The starting design was a helical minibinder of 75 residues, set against a bacterial transcription regulator TrmB N-terminal domain-containing protein.

Target sequence, possibly a single domain: MESNAFTGRLMEFGLTRQEAGIYECLLCEGKITGYEVAKLLGISRSNAYGSLASMTEKGAAYLVEEGTTKKYIPVPLEEFCKNCIRRLEETKGWLSANKPSEKSHAEGYVTIEGSKNILDMVRNLLSKVEQRAYITCTRNCLLLFLNEIELLIKAGKKVVIITDQAVRYINAKIYIGGPREMEIGIITDSKYVMTGEYGEGSMNTCLYSGQKNFVELYKRMLANEIKLLAIQEEREDQQFRIERL

Starting design: SMRRLRELLRRIAEIDDPEESARLQREFPFALVRALMRAQRRQRRDGSGEFDDFKALLDSFNFDDFGDSELKDRI

In silico complex, binder last:
């Protein structure tokens, strides 16, 4: 029945773990009864029929009556996914149009905790870039948002990267020599900074702020780092040139 | 700690040697960011006021002691 990865991703579309397993079963077996589902998965008939009823309500399965027999087929995967996404987009639209009045928040420091939340914030920050972005992170981290970086470059925006290993296929200025440990740092348009630790085994905690003095502090730190890396680059280029002579 | 960071600020303001000043100026921003992160974690855990103290330090910071940089202005 299972790929933990497949059923885990189905759960992101609103299915319980048991429902995701049943959906996978229906994909493999086609049109079958709840009794057959119960037998194949080793679950009670009550649980199987209850889950199938719930799945039908969620748009993951169709009930097909053949005489006195109730059978179920899966809604095709692409259709189920597309329908869920469409409903979420419609719900987002309604919520945006009907949100309560928001209290004004003073400028401050925001904590971003957790690898998923940090990655979401990185992608959100990059999506809002109007002119330029400076990114400090490990190569492994950088690979997680290459698409967002490539969109910036295609749109003619300046991207400068500081990373720990060579990266092929990016048309941007890249300095090799940071980050320190599991450091991540992003500054966009001289206005917003997110910096902290990101990666497996790290704290996965970042600070995000647009506070004037914090942004200025980060810019000074980054300028010093880039200056040192640029000097190192020049010394290596000069040594290479001498050796060729 | 806050005392160490205040001492570094004082030294940066008083230092005559350009190379030593540049070194301290490079290290202080990194040290302050890490201190902010540690203080934020502790404040969330047990309600200490340390993060607010570091924010106040940063808000009172005089960047004239760090000098200007063309590269900083382009970032």
């Amino acid at each position: 029945m299972e790929s933990n990865a497949f059923t885990g991703r189905l759960m992101e579309f609103g299915l319980t773990r048991q429902e995701a397993g049943i959906y996978e079963c229906l994909l493999c077996e086609g049109k079958i009864t709840g009794y057959e589902v119960a037998k194949l998965l080793g679950i009670s008939r009550s649980n199987a029929y209850g889950s199938l009823a719930s799945m039908t309500e969620k748009g993951a399965a169709y009930l097909v009556e053949e005489g006195t027999t109730k059978k179920y087929i899966p809604v095709p995967l692409e259709e189920f996914c597309k329908n869920c996404i469409r409903r979420l987009e419609e719900t987002k639209g309604w919520l945006s149009a009907n949100k309560p009045s928001e209290k004004s928040h003073a400028e401050g420091y925001v904590t971003i905790e957790g690898s998923k939340n940090i990655l979401d914030m990185v992608r959100n920050l990059l999506s809002k870039v109007e002119q330029r972005a400076y990114i400090t992170c490990t190569r492994n981290c950088l690979l997680l948002f290459l698409n967002e970086i490539e969109l910036l470059i295609k749109a003619g925006k300046k991207v400068v990267i500081i990373t720990d290993q060579a990266v092929r296929y990016i048309n941007a200025k890249i300095y090799i020599g940071g980050p320190r440990e599991m450091e991540i740092g992003i500054i966009t348009d001289s206005k917003y900074v997110m910096t902290g630790e990101y990666g497996e085994g790290s704290m996965n905690t970042c600070l995000y702020s647009g506070q004037k003095n914090f942004v200025e502090l980060y810019k000074r730190m980054l300028a010093n780092e880039i200056k040192l890396l640029a000097i190192q680059e020049e010394r290596e280029d000069q040594q290479f040139r001498i050796e060729r002579l | 700690s806050m005392r160490r960071l205040r001492e570094l600020l004082r030294r940066i303001a008083e230092i005559d040697d350009p190379e030593e000043s540049a070194r301290l100026q490079r290290e202080f921003p990194f040290a302050l960011v890490r201190a902010l992160m540690r203080a934020q974690r502790r404040q969330r855990r047990d309600g200490s006021g340390e993060f607010d103290d570091f924010k106040a330090l940063l808000d009172s910071f005089n960047f004239d002691d760090f000098g200007d940089s063309e590269l900083k202005d382009r970032i």

The binder's second and third helices covered a hydrophobic patch formed by target Y109, L207, F214, L217 and M221, with salt bridges to target R180 and E113 at its margins. The following loop and fourth helix ran along the target helix carrying R220, and the binder's last residue, I75, nestled among target Y134, I187 and L222. Every structure and every effect on binding described here was predicted by computation rather than measured.

## Candidate 1: Q25M and R26G

Q25M with R26G was inferior to the starting design by the score. In the second helix, methionine gained packing against target M221, while glycine gave up the arginine's contact with target N224. Glycine's poor helix propensity may have outweighed the removal of a positive charge near target R180.

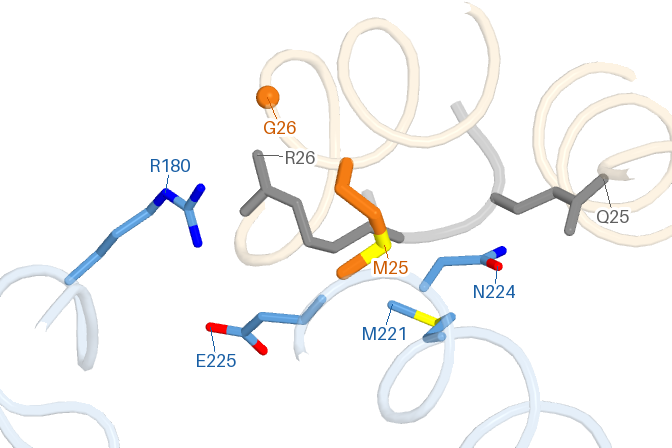
Q25M and R26G near target R180, M221 and N224, with old side chains gray, new ones orange and target residues blue. Only one of the repeated predictions is pictured each time, with dashes for its possible hydrogen bonds; the text follows the consensus of the predictions, so the two can differ.

## Candidate 2: D73G

D73G left the score essentially unchanged. This fourth-helix position only grazed target R132 with either residue, so the aspartate apparently contributed little to the interface.

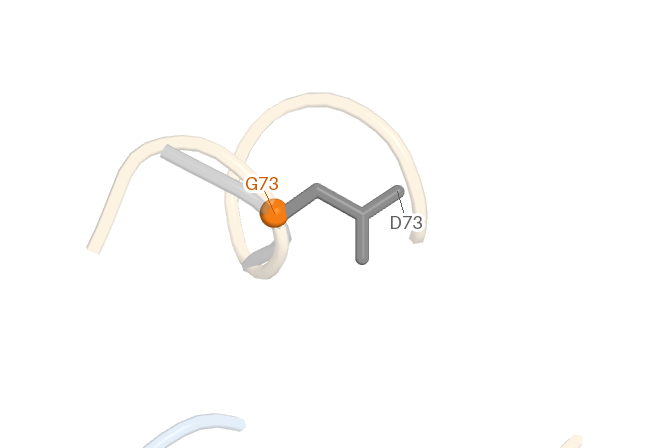
D73G, with no target residue close enough to be drawn.

## Candidate 3: E27A

E27A brought a predicted loss. The second-helix glutamate had formed a salt bridge with target R180, which the short, uncharged alanine hardly reached. Since the substitution came alone, that charge pair was probably useful.

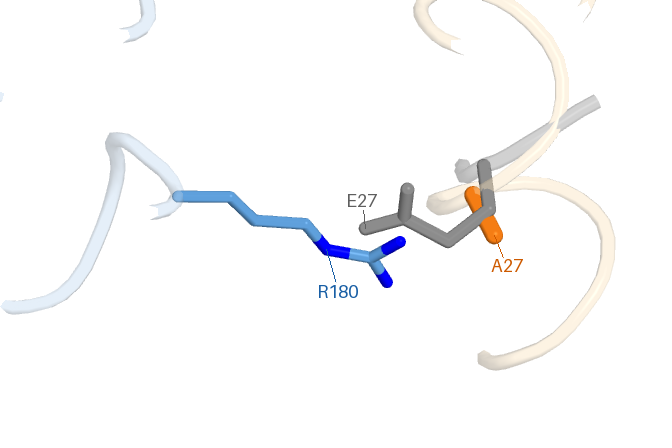
E27A beside target R180.

## Candidate 4: L58E and R74E

Together, L58E and R74E were inferior by the score. Binder L58, in the third helix, had packed against target Y109, N213, F214 and L217. Glutamate made hydrogen bonds there but kept only the packing on N213, plausibly a poor exchange in so hydrophobic a site. Binder position 74 retained its backbone hydrogen bond to target R132.

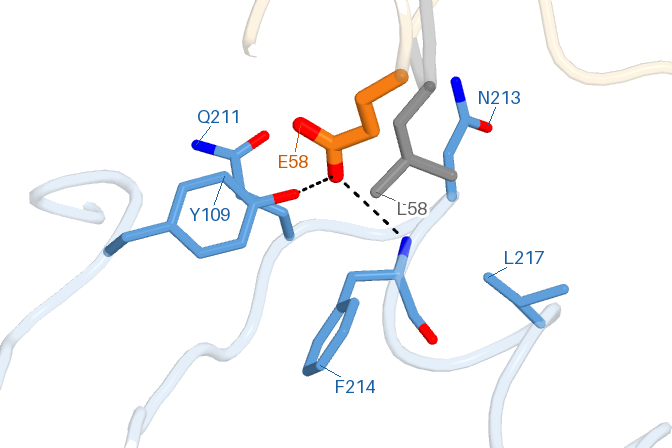
L58E among target Y109, N213, F214 and L217.

## Candidate 5: R44Q and L58F

Pairing R44Q with L58F produced a predicted loss. Glutamine forfeited the second helix's salt bridge to target E113. Phenylalanine stayed on the hydrophobic patch but lost the contact with target Y109 and the backbone hydrogen bond to target N213. Either substitution could have been responsible.

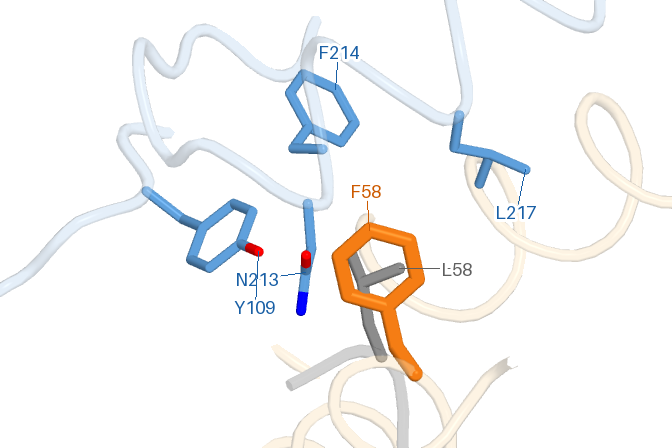
L58F among target Y109, N213, F214 and L217.

## Candidate 6: F30K and D73R

F30K with D73R was superior by the score and replaced the start as the working design. Binder F30, in the second helix, had lain against target R180 and M221. Lysine kept the M221 contact and added salt bridges to target E183 and E225, suggesting that this charged margin suited a polar residue. Binder R73 scarcely met the target, although its share of the result could not be separated.

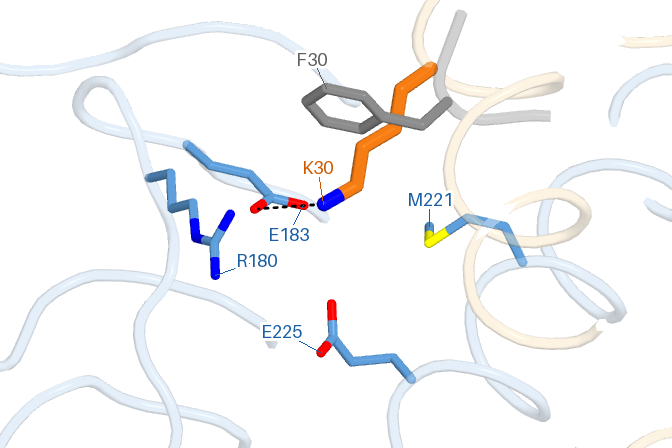
F30K with target R180, E183, M221 and E225.

## Candidate 7: K30R and F51M

K30R and F51M made no appreciable difference to the score and were not kept. Arginine lost both of the lysine's salt bridges, and methionine in the third helix lost the phenylalanine's hold on target Y109. The binder shifted, and new contacts, including hydrogen bonds to target R220 and N224, may have compensated.

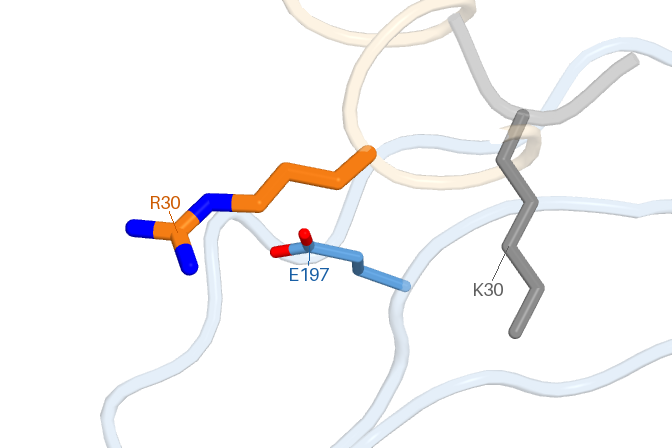
K30R near target E197.

## Candidate 8: L32V and Q40Y

L32V combined with Q40Y caused a large predicted loss. Both lay in the second helix, where valine preserved the leucine's contact with target L217. Glutamine had hydrogen-bonded to target T111 and the backbone of Y109, whereas tyrosine merely rested against T111 and E113. The bulky ring may have fitted this strand poorly, but it was not tested alone.

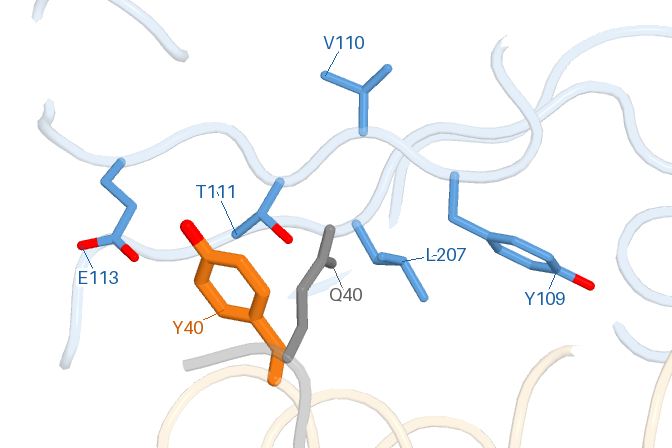
Q40Y beside target Y109, T111 and E113.

## Candidate 9: D59N and F61I

D59N and F61I yielded a predicted gain, and both entered the working design. At the end of the third helix, asparagine lost the aspartate's hydrogen bonds to target Y109 and N213. In the adjoining loop, isoleucine brushed target L217 where phenylalanine had brushed N213. These contacts did not explain the improvement.

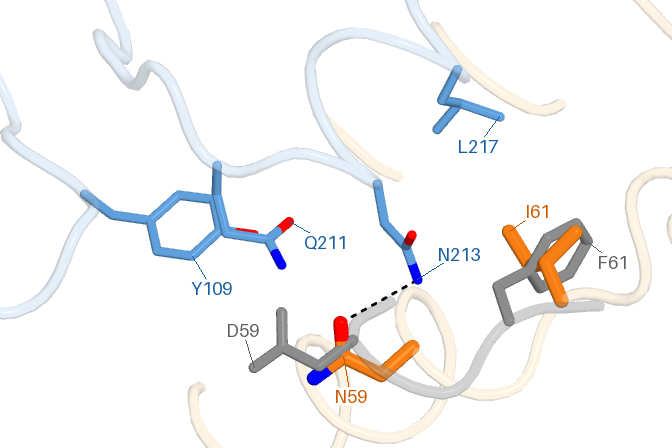
D59N and F61I near target Y109, Q211, N213 and L217.

## Candidate 10: K30E and I75V

With K30E and I75V the score held about level, and neither was retained. The reversed charge at binder position 30 found a new partner, target R180, in place of E183 and E225. The terminal valine kept most of the isoleucine's packing but no longer reached target L222.

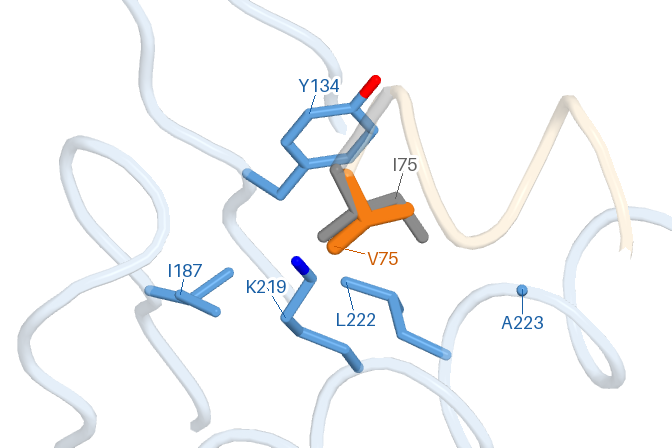
I75V among target Y134, I187, K219, L222 and A223.

## Candidate 11: L36F and R41H

The candidate carrying L36F and R41H was inferior by the score. In the second helix, phenylalanine added target Y109 to the leucine's contact with L207, while histidine, like the arginine before it, only skirted target E113. Crowding by the ring or weaker attraction to E113 was possible, but the contacts gave no clear cause.

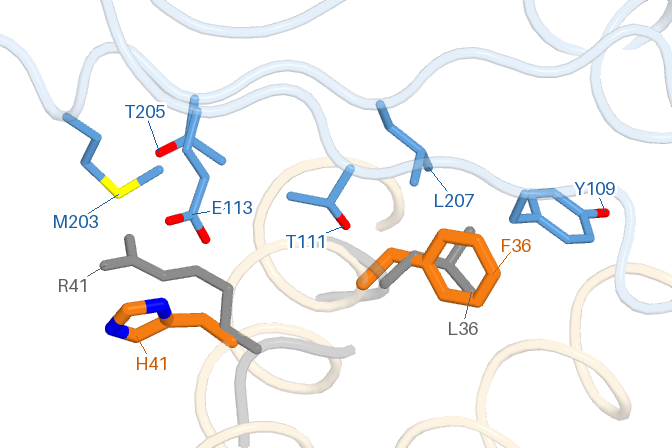
L36F and R41H near target Y109, E113 and L207.

## Candidate 12: Q40M and K72D

Q40M with K72D was neutral by the score and was set aside. Methionine replaced a hydrogen bond to target T111 with packing across T111, T205, C206 and L207, suggesting that a flexible nonpolar chain could also serve there. In the fourth helix, aspartate exchanged the lysine's salt bridge to target E216 for one to R220.

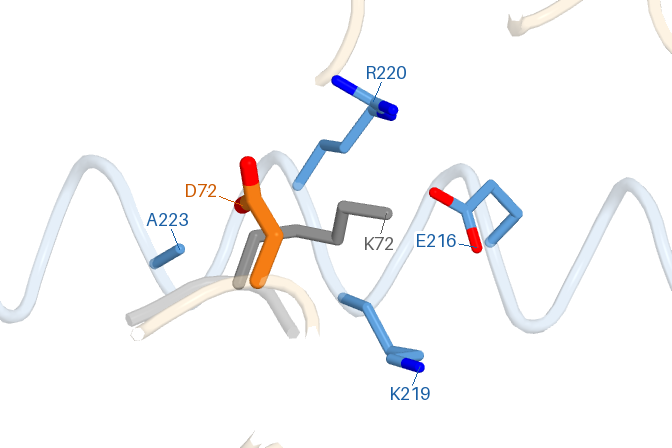
K72D with target E216, K219, R220 and A223.

## Candidate 13: P29V

P29V alone gave a predicted gain and was carried forward. Both residues packed against target L217 and M221, so the partners were unchanged. Valine may have fitted that surface more closely, or steadied the second helix by supplying the backbone amide hydrogen that proline lacks. Nearby, binder Q25 gained contact with target M221, and binder V33 with target L207.

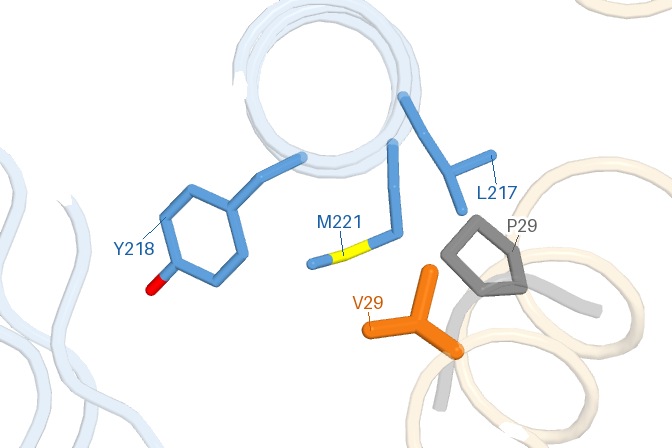
P29V beside target L217, Y218 and M221.

## Candidate 14: K30Q

K30Q brought neither predicted gain nor loss, so lysine stayed. Glutamine gave up the salt bridge to target E183, while binder R26 formed one with that same residue. A positive charge at position 30 therefore seemed dispensable.

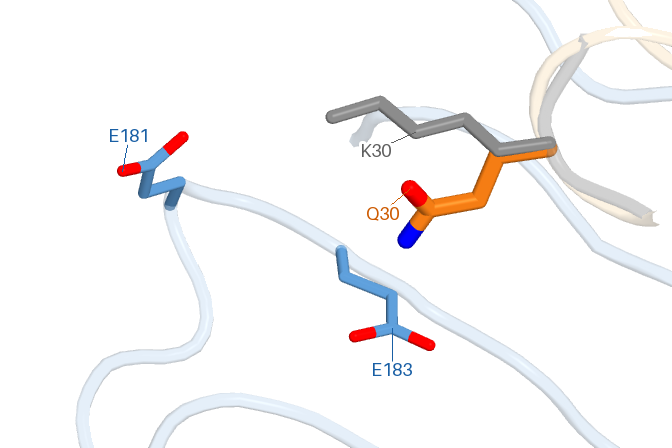
K30Q near target E181 and E183.

## Candidate 15: F28Y and N59R

F28Y and N59R scored on a par with the working design and were not adopted. Either ring at this second-helix position lay against target L217, and the added hydroxyl found no evident partner. Arginine lost a hydrogen bond that binder N59 had by then made with target N213.

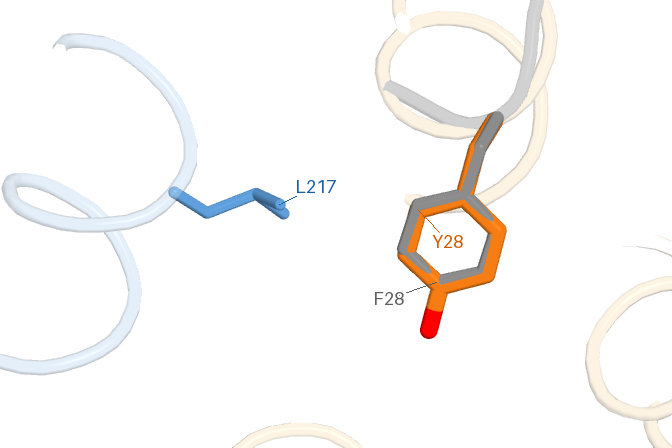
F28Y beside target L217.

## Candidate 16: L36A and F66Y

L36A together with F66Y proved inferior by the score. Alanine was too short to maintain the leucine's packing on target Y109 and L207. In the loop, tyrosine stayed against target R220 but lost contact with L217 and a backbone hydrogen bond to N224. Poorer coverage of the hydrophobic patch at either site could have accounted for the result.

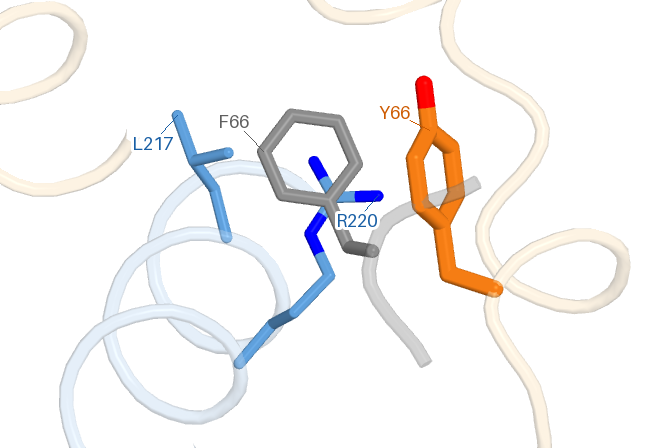
F66Y near target L217 and R220.

## Candidate 17: M37I and D68F

After M37I and D68F the score was much the same, and the working design stood. Isoleucine in the second helix retained target T111, T205 and L207 as partners but lost C206. In the loop, phenylalanine leaned on target N224 and K227 instead of R220, with no evident net benefit.

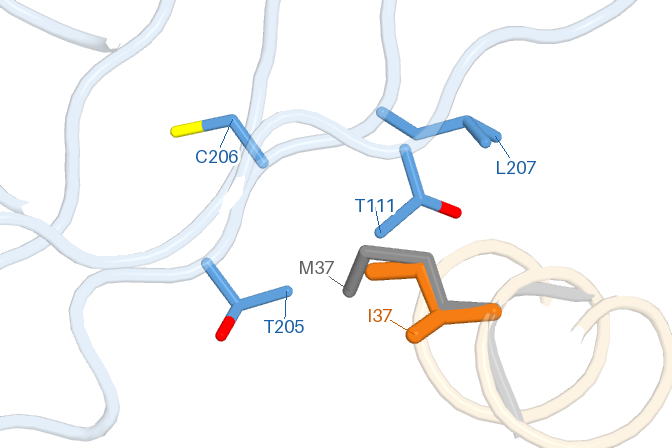
M37I with target T111, T205, C206 and L207.

## Candidate 18: R26Y

R26Y was comparable by the score and was not taken up. Tyrosine removed a like charge near target R180, packed against it and hydrogen-bonded to target E183. Binder K30 meanwhile lost its salt bridge to E183, which may have offset any advantage.

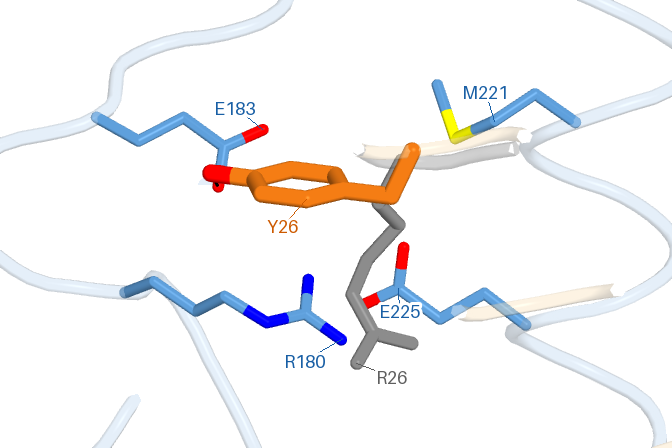
R26Y among target R180, E183, M221 and E225.

## The final design and the target's preferences

Candidate 13 was the best overall, far superior to the starting design by the score, and its interface was predicted with confidence. It carried P29V, F30K, D59N, F61I and D73R.

Final design: SMRRLRELLRRIAEIDDPEESARLQREFVKALVRALMRAQRRQRRDGSGEFDDFKALLNSINFDDFGDSELKRRI

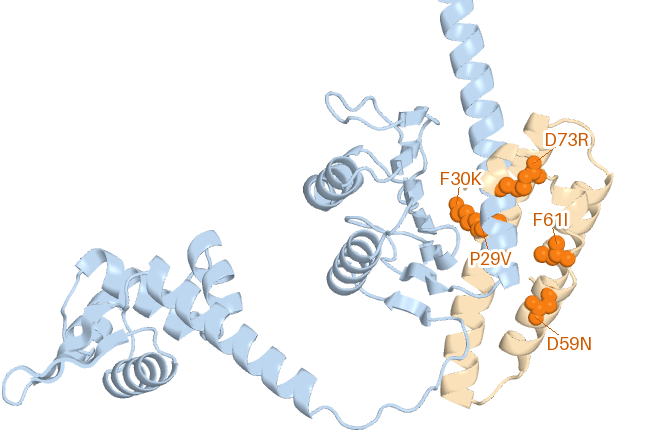
The final complex, with the target pale blue, the binder pale orange and side chains that differ from the start as orange spheres.

The predictions favored medium-sized aliphatic side chains over the target's hydrophobic patch: binder V29 on target L217 and M221, binder L36 on target Y109 and L207, and binder L58 on target F214 and L217. Binder F63, F66 and I75 extended the packing along the target helix. Against the strand bearing target T111, binder position 40 accepted glutamine or, in a paired substitution, methionine. At the charged margin, the predictions favored glutamate at binder position 27, opposite target R180, and tolerated long polar residues of any charge at position 30.

They disfavored proline at binder position 29 and alanine at 27, each compared in isolation. Less certainly, because the substitutions came in pairs, they argued against glycine at 26, alanine or phenylalanine at 36, glutamate or phenylalanine at 58, and especially tyrosine at 40 combined with valine at 32.